Substitutions in a minibinder against YbeY

The target is the endoribonuclease YbeY from Nitrospinota, possibly one domain of the full protein, and the binder is a 64-residue minibinder. None of these binders has been made or assayed, so all structures and binding effects are predictions.

Target: MPVLVKNDQSVHKIDIRWIKKEARRVLSALDLENEELSILLTDDARIHELNLQYRDKDQATDVLSFPQDEDAVNETGDRLLGDVVLSVETADRQAHDHHLSLQEELILLLIHGILHLMGYDHETSRKDASFMKSKTQEIFGHIFPGRQPSGTSNF

Starting design: MIERITELVIRVYSDPSGLILLSREQREEIKELLRSYGFDSRRALYEVFFRIRRRGFFVLYNRN

A model of the two together, with the target as the first chain:
Amino acid sequence: MPVLVKNDQSVHKIDIRWIKKEARRVLSALDLENEELSILLTDDARIHELNLQYRDKDQATDVLSFPQDEDAVNETGDRLLGDVVLSVETADRQAHDHHLSLQEELILLLIHGILHLMGYDHETSRKDASFMKSKTQEIFGHIFPGRQPSGTSNF
Amino acid sequence: MIERITELVIRVYSDPSGLILLSREQREEIKELLRSYGFDSRRALYEVFFRIRRRGFFVLYNRN
């Protein structure tokens, strides 16, 4: 399963190979082994611009998801799941508040973003919001046994 | 021909950081180009996007 990562920020040192490895573990835990995932690591300015341009929200955010059509496949037969865009700057601040490392926080946000790519929408469905929170915590604990974010109810 | 269209999309639409941001109109223009060469434009578009990503570029499109 291909995981593609583009690092579009230079302020924080990110181990790209580690991010790819953990992303594959997340996909496997979600039964998405045959899906292609693309991850953009960026900053607050870029994700703010994307959020405004594509969602009409004039604010930075931590994660954005760009799903592909249900029938999107490549020549090798891999389904194109979509793209997850992460603000490393926001993740760094949130990691502090959650008592996680930056890399743990990035994976937490990635799990959330992948659930959005799967079609869950916590903003318009209370049932989806509860499921996404529970599933995010389940997957995070699987990837990092004994770790969980503290101080927040959103994940 | 898919490879040549892939190279064209990269050349025309990528910014200096290798990010390609497509409006709905730009996506439809690419589909029309693909159609003009006899491709199934939806399937061929996905192949173009796949090849763009394999080259280290990143493509997002505006669904609105």
């Amino acid at each position: 399963m291909p995981v593609l990562v583009k690092n579009d920020q230079s302020v924080h040192k990110i181990d790209i190979r580690w991010i790819k490895k953990e992303a594959r573990r997340v996909l496997s835990a979600l039964d998405l082994e045959n899906e292609e995932l693309s991850i953009l690591l960026t900053d607050d300015a870029r994700i703010h611009e994307l959020n405004l341009q594509y969602r009409d929200k004039d604010q930075a955010t931590d994660v954005l998801s760009f799903p592909q059509d249900e029938d999107a496949v490549n020549e090798t037969g891999d389904r194109l799941l979509g793209d997850v865009v992460l603000s490393v700057e926001t993740a760094d601040r949130q990691a502090h508040d959650h008592h996680l490392s930056l890399q743990e926080e990035l994976i937490l946000l990635l799990i959330h973003g992948i659930l959005h790519l799967m079609g869950y929408d916590h903003e318009t469905s209370r049932k989806d919001a509860s499921f996404m929170k529970s599933k995010t915590q389940e997957i995070f604990g699987h990837i990092f046994p004994g770790r969980q974010p503290s101080g927040t109810s959103n994940f | 021909m898919i490879e040549r269209i892939t190279e064209l999309v990269i050349r025309v639409y990528s910014d200096p950081s290798g990010l390609i941001l497509l409006s709905r109109e730009q996506r439809e223009e690419i589909k029309e180009l693909l159609r003009s060469y006899g491709f199934d434009s939806r399937r061929a578009l996905y192949e173009v996007f796949f090849r763009i990503r394999r080259r280290g570029f990143f493509v997002l499109y505006n669904r609105n």

The starting design meets YbeY with two strands and a helix. On the first strand, L19 lies against target R46 and L21 against target L50, while nearby D15 forms a salt bridge with target R46. On the second, F58 and L60 rest on a patch that includes target L40, L50 and F66. The third helix faces an acidic loop, pairing R42 with target D71 and R51 with target E75, while R53 reaches target D83 on a strand.

Residues belong to the binder unless marked as the target's. Each step is built on and compared with the reference, the best design so far, which is initially the starting design.

Problem 1. F58 lies against target K6, S38, I39, L40 and D83, and V59 grazes target D83. What does F58Y + V59H do?

Solution. Predicted binding is reduced, and the binder cannot be placed reliably. The added hydroxyl may fit poorly beside target L40, though the histidine could also be responsible.

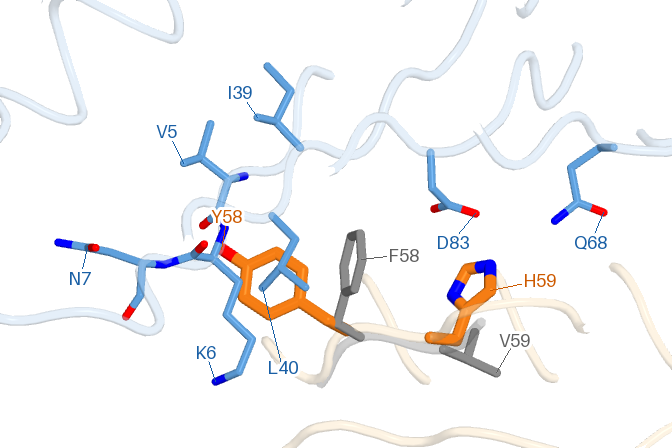
F58Y + V59H laid onto the reference pose near target K6, L40 and D83, with old side chains gray, new ones orange and target residues blue. Here and below, any dashes link polar atoms that lie close in one sampled model; the text goes by what most predictions agree on, which may be fewer bonds.

Problem 2. Y46 hydrogen bonds to target D69 and touches target A72, F58 covers target L40, and L60 meets target L50, F66 and D83. How does Y46F + F58M + L60N fare?

Solution. Predicted affinity is lower, and the binding mode is uncertain. Replacing an aromatic ring and putting a polar amide against hydrophobic residues are both plausible costs.

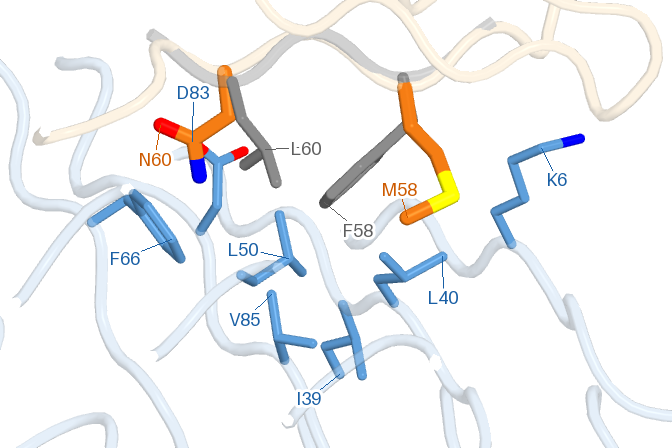
F58M + L60N laid onto the reference pose near target L40, L50 and F66.

Problem 3. F58 spans target K6, I39 and L40, while V59 only brushes target D83. What follows from F58I + V59K?

Solution. The pair reduces predicted binding and leaves no dependable model of the complex. Branched isoleucine may cover the target's strands less well than a flat ring, but its effect is not separated from the lysine's.

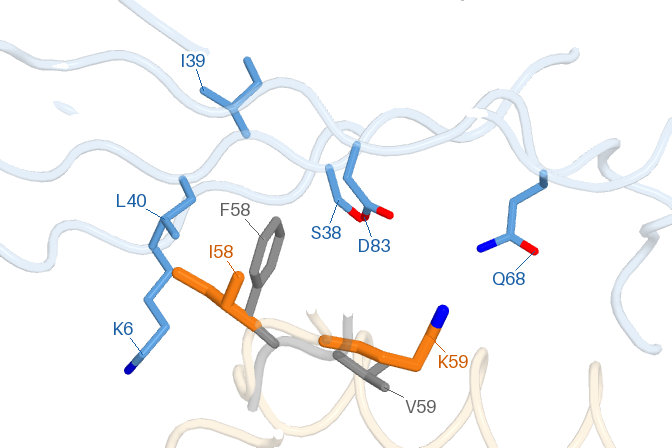
F58I + V59K laid onto the reference pose near target K6, L40 and D83.

Problem 4. R53 touches target L4, hydrogen bonds to target S38 and pairs with target D83. Y61 skims target Y54 and F66 through D69. What about R53S + Y61F?

Solution. Predicted affinity is lower, with no trustworthy placement. Serine is short and uncharged, so loss of the salt bridge is a likely contributor.

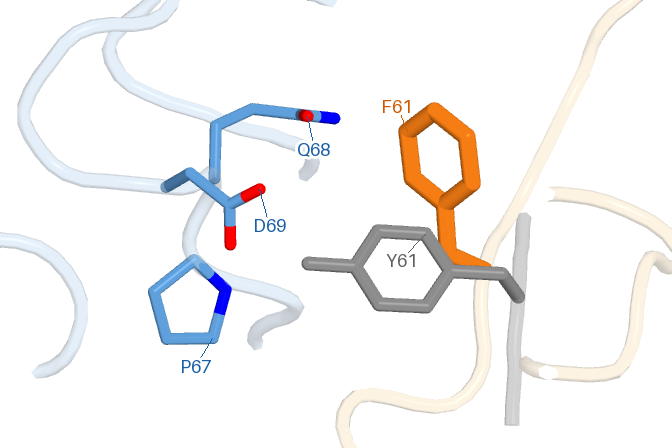
Y61F beside target P67, Q68 and D69.

Problem 5. E47 sits against target E75, which carries the same charge, and Y61 makes only glancing contacts around target Q68. What is the effect of E47Q + Y61E?

Solution. Predicted binding is greatly improved, and this design becomes the reference. Q47 still touches target E75, and E61 hydrogen bonds to target Q68. Elsewhere, L19 gains target L40 and G56 gains a backbone hydrogen bond to target K6, while Y46 and F50 each give up a packing contact. Relief of charge repulsion and the new polar contact may both help.

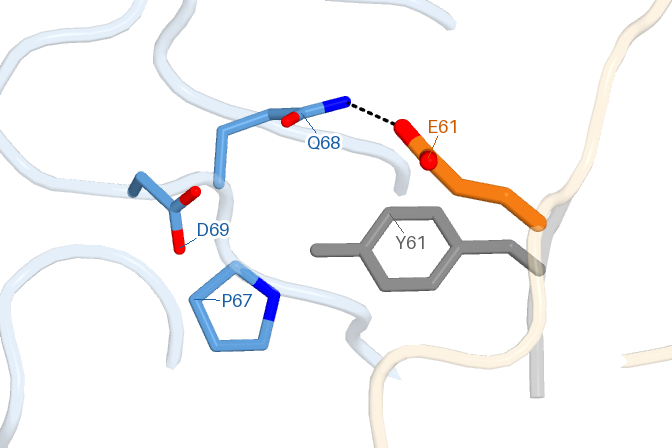
Y61E beside target P67, Q68 and D69.

Problem 6. R42 pairs with target D71, and Y46 hydrogen bonds to target D69 while resting on target A72 and L80. What does R42K + Y46D bring?

Solution. Predicted binding is essentially unchanged, so the reference stays. K42 pairs with target D69 instead, and D46 just grazes target A72 and V73. This suggests that the loop accepts either positive residue and that the tyrosine is dispensable, though opposing effects could cancel.

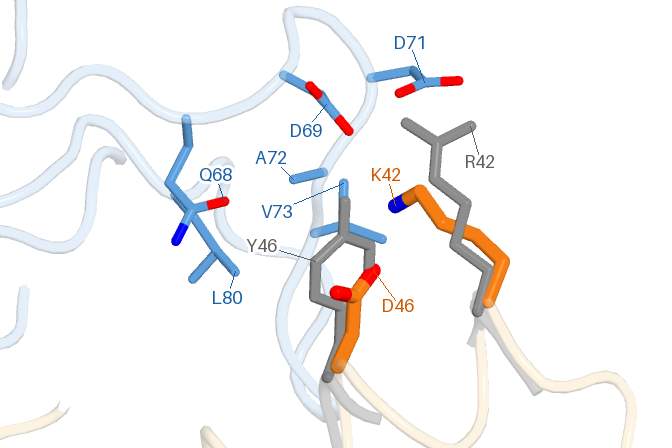
R42K + Y46D near target D69, D71 and A72.

Problem 7. L22 has a backbone hydrogen bond with target Y54, V59 brushes target D83, and N64 touches target P67. How does L22W + V59H + N64T compare?

Solution. Its predicted affinity is lower. All three new residues make only light contact, and the backbone bond at 22 disappears. L19 also loses target D8 and R46, although L21 and Y46 gain contacts. The bulky tryptophan may shift the first strand.

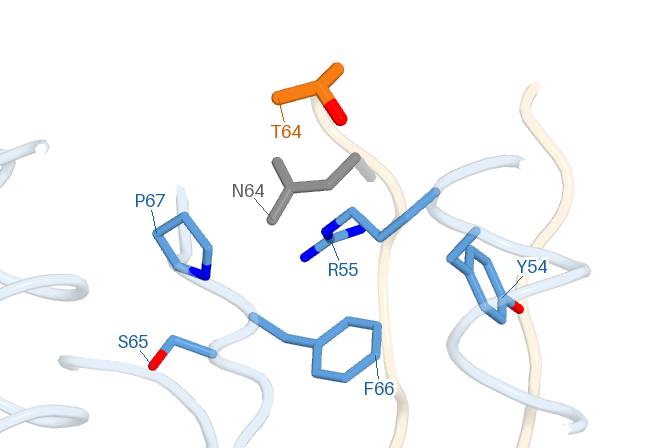
N64T near target Y54, R55 and P67.

Problem 8. L21 rests on target L50, R51 pairs with target E75, and F58 covers target K6, I39, L40 and D83. What happens with L21I + R51P + F58Y?

Solution. Predicted binding is sharply reduced, and the model settles on no reliable arrangement. Proline lacks the backbone NH that a helix needs and may distort the third helix. F58Y is also shared with the reduction in step 1.

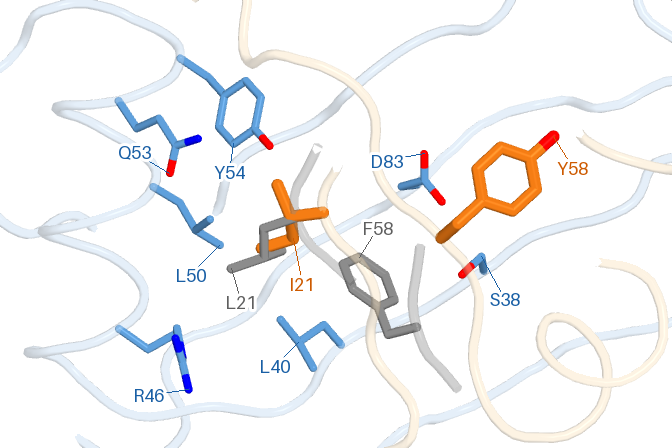
L21I + F58Y laid onto the reference pose near target L40, L50 and D83.

Problem 9. F58 lies over target I39 and L40, and E61 hydrogen bonds to target Q68. What comes of F58N + E61M?

Solution. Predicted affinity is much lower, and the binder's position is unresolved. A small polar amide probably leaves target L40 poorly covered, and methionine cannot replace the glutamate's hydrogen bond.

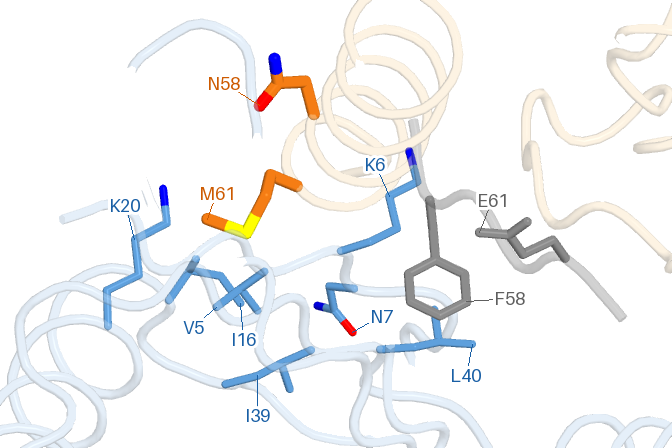
F58N + E61M laid onto the reference pose, with target K6, I39 and L40.

Problem 10. L19 nestles among target K6, D8, L40 and R46, and F58 shares target K6 and L40. R63 bonds to the backbone of target P67 and touches target Q68. What does L19F + F58L + R63T do?

Solution. It greatly reduces predicted binding and yields no convincing complex. Swapping leucine and phenylalanine preserves their combined bulk, so shape may matter here, although R63T confounds the comparison.

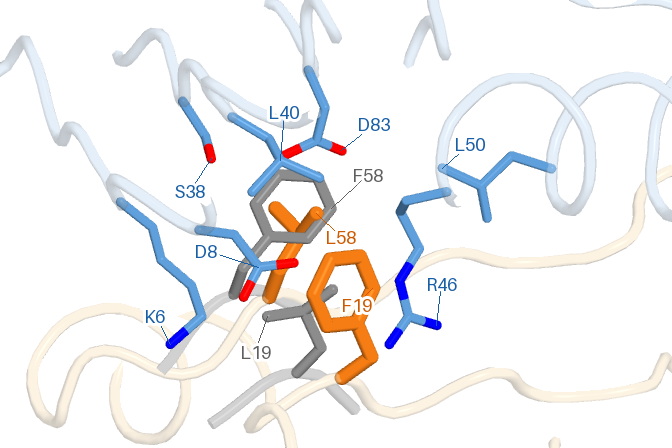
L19F + F58L near target K6, L40 and R46.

Problem 11. Y46 contacts target D69, A72 and L80, and N62 leans on target Y54. How does Y46I + N62E fare?

Solution. Predicted binding is improved, and both substitutions enter the reference. I46 keeps only target A72, and E62 still leans on target Y54. The hydrogen bond from E61 to target Q68 is lost, as is the contact of R54 with target P2. These contacts do not explain the gain.

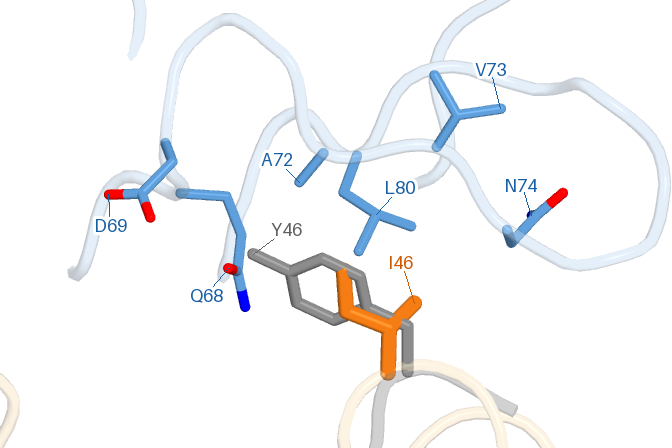
Y46I near target D69, A72 and L80.

Problem 12. L19 touches target L40 and R46, F50 lies along target N74, E75 and T76, and L60 sits among target L50, Y54, F66 and D83. What about L19F + F50H + L60Y?

Solution. Predicted affinity is far lower, with no secure placement. Rings may crowd the two leucine sites, and histidine offers the loop a smaller, more polar face.

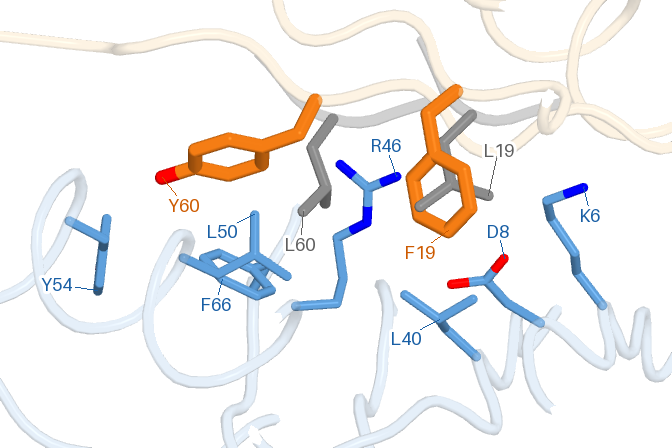
L19F + L60Y near target L40, L50, Y54 and F66.

Problem 13. G18 grazes target K6, and L19 contacts target K6, D8, L40 and R46. What is the effect of G18W + L19W?

Solution. The reduction in predicted binding is large, and the docking is uncertain. Two adjacent tryptophans probably overfill this site, consistent with both earlier variants that enlarge L19.

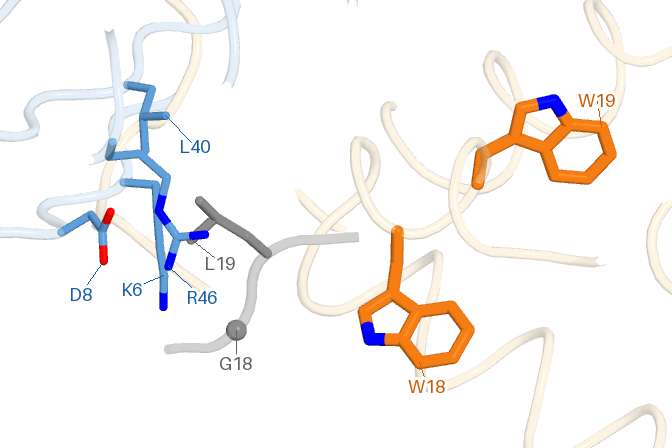
G18W + L19W laid onto the reference pose near target K6, D8, L40 and R46.

Problem 14. R42 now pairs with both target D69 and D71, and F50 lies along target N74, E75 and T76. What follows from R42A + F50Y?

Solution. Predicted affinity is lower. Y50 keeps the same partners, but A42 has no lasting contact, and R54 loses its salt bridge with target E36. The missing charge at 42 is the likelier cause, since lysine is tolerated there in step 6.

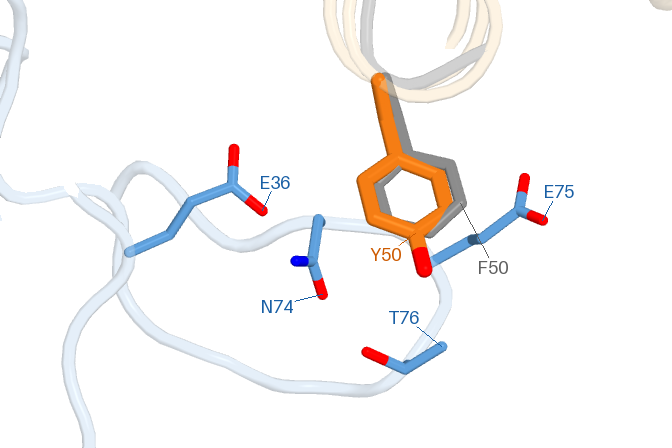
F50Y near target E36, N74, E75 and T76.

Problem 15. D15 pairs with target R46, R53 touches target L4 and pairs with target D83, and G56 has a backbone bond to target K6. How does D15E + R53Q + G56A compare?

Solution. Predicted binding is strongly reduced, and no placement is reliable. As in step 4, position 53 loses its charge. Alanine may also strain a loop shaped around glycine.

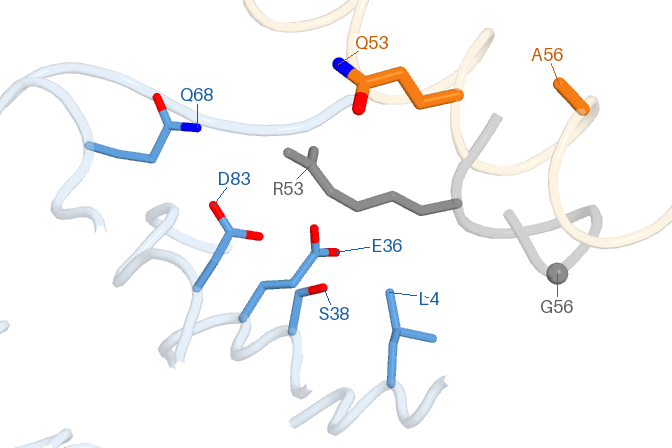
R53Q + G56A laid onto the reference pose near target L4, S38 and D83.

Problem 16. L22 and E62 both contact target Y54, the former through a backbone bond, and F58 covers target K6, I39, L40, D83 and V85. What does L22F + F58L + E62A bring?

Solution. Predicted affinity is much lower, and the arrangement is in doubt. Leucine may not fill the site of F58, while a ring at 22 echoes step 7.

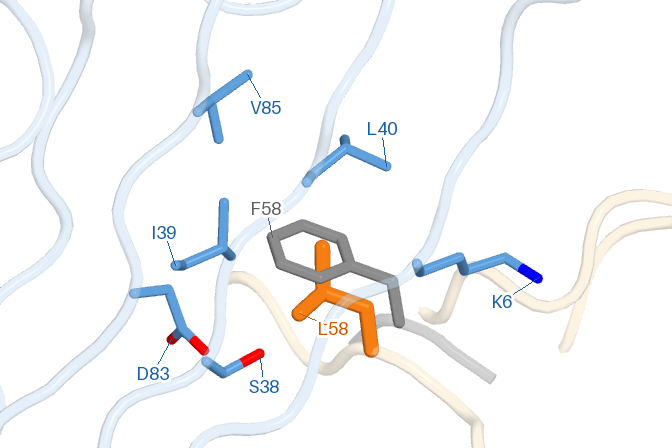
F58L near target K6, L40, D83 and V85.

Problem 17. F50 rests on target N74, E75 and T76, and R54 pairs with target E36. What happens with F50E + R54F?

Solution. Predicted binding is greatly reduced, without a dependable structure. Adding a negative charge and removing a positive one probably both work against this acidic surface.

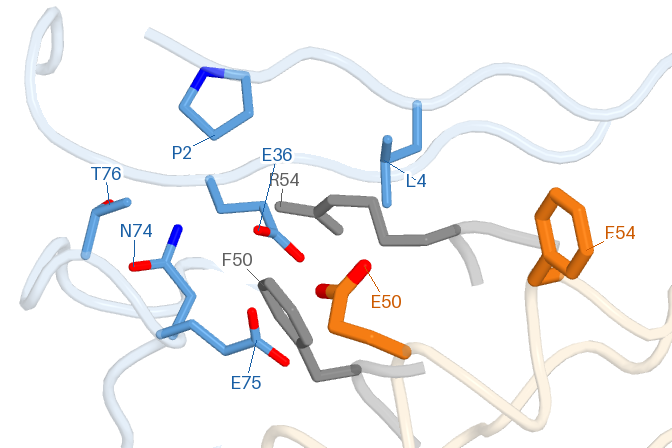
F50E + R54F near target E36, N74 and E75.

Problem 18. K31 has no lasting target contact, R51 pairs with target E75, and R63 bonds to the backbone of target P67. What comes of K31R + R51I + R63K?

Solution. Predicted affinity is higher, and all three substitutions are carried forward. Neither R31 nor I51 holds a contact, but K63 forms a salt bridge with target D69, which R42 releases. F50 trades target E75 and T76 for target E36, D78 and R79. The new pairing and the reseated ring may outweigh the lost bridges, though no substitution is tested alone.

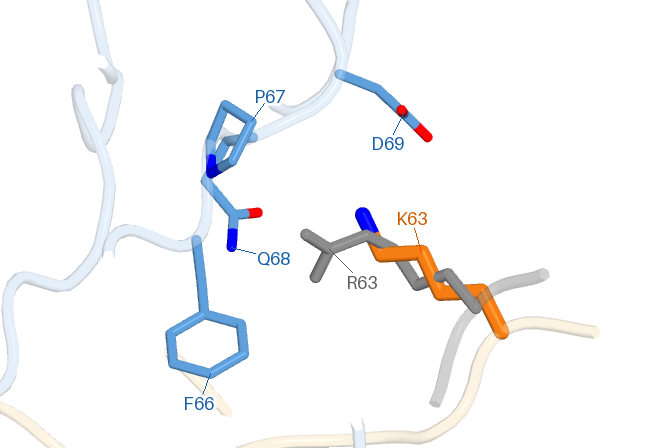
R63K near target P67, Q68 and D69.

Problem 19. R54 pairs with target E36 and D78. L60 sits among target L50, Y54, F66 and D83, with a backbone bond to that tyrosine. What does R54Y + L60W do?

Solution. It leaves predicted affinity far lower and the binding mode undetermined. Tyrosine cannot form the salt bridges, and tryptophan is probably too large for the leucine's site.

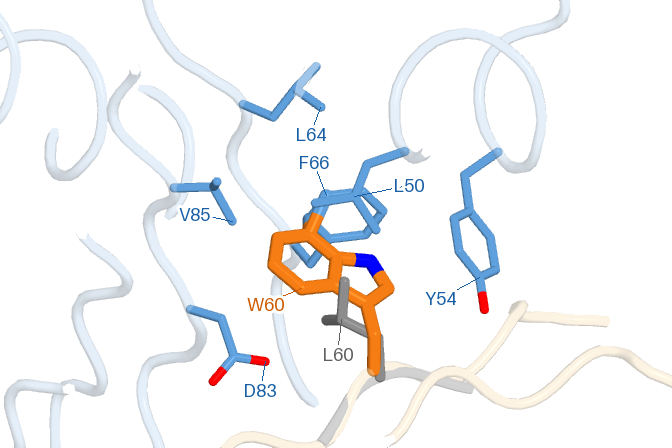
L60W near target L50, Y54, F66 and D83.

The best design overall comes from step 18 and carries K31R + Y46I + E47Q + R51I + Y61E + N62E + R63K. Its predicted binding is greatly improved over the start, and its interface is modelled with confidence.

Final design: MIERITELVIRVYSDPSGLILLSREQREEIRELLRSYGFDSRRALIQVFFIIRRRGFFVLEEKN

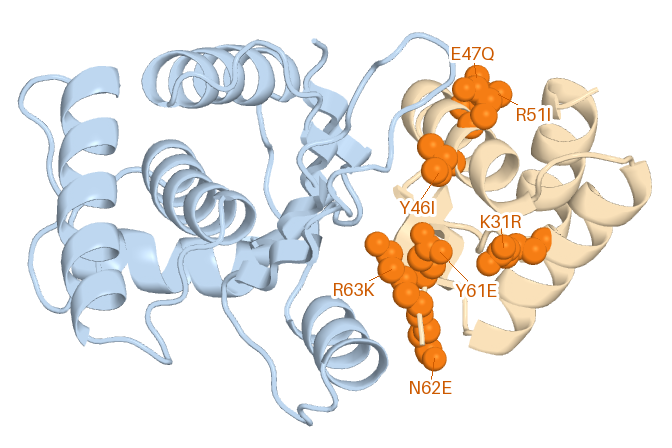
The whole final complex, with the target pale blue, the binder pale orange and side chains that differ from the start as orange spheres.

Because the substitutions always come in groups, each preference is an inference. The predictions favor a closely fitting hydrophobic center: leucine at 19 against target L40 and R46, phenylalanine at 58 over target K6, L40 and V85, and leucine at 60 among target L50, Y54 and F66. Every variant that alters one of these has reduced predicted binding. Around them, L21 rests on target L50, D15 pairs with target R46, S17 and G56 make backbone bonds to target K6, and L22 and L60 do so to target Y54.

Toward the acidic surface, the predictions favor positive side chains at 42 for target D71, 53 for target D83, 54 for target E36 and D78, and 63 for target D69, with phenylalanine at 50 against the loop. Neutral glutamine at 47 and glutamates at 61 and 62 accompany gains, while 46 needs no tyrosine and 51 no charge. The predictions argue against larger rings at 19, 22 and 60, polar replacements at 58 and 60, proline in the third helix, and negative charge close to target E75.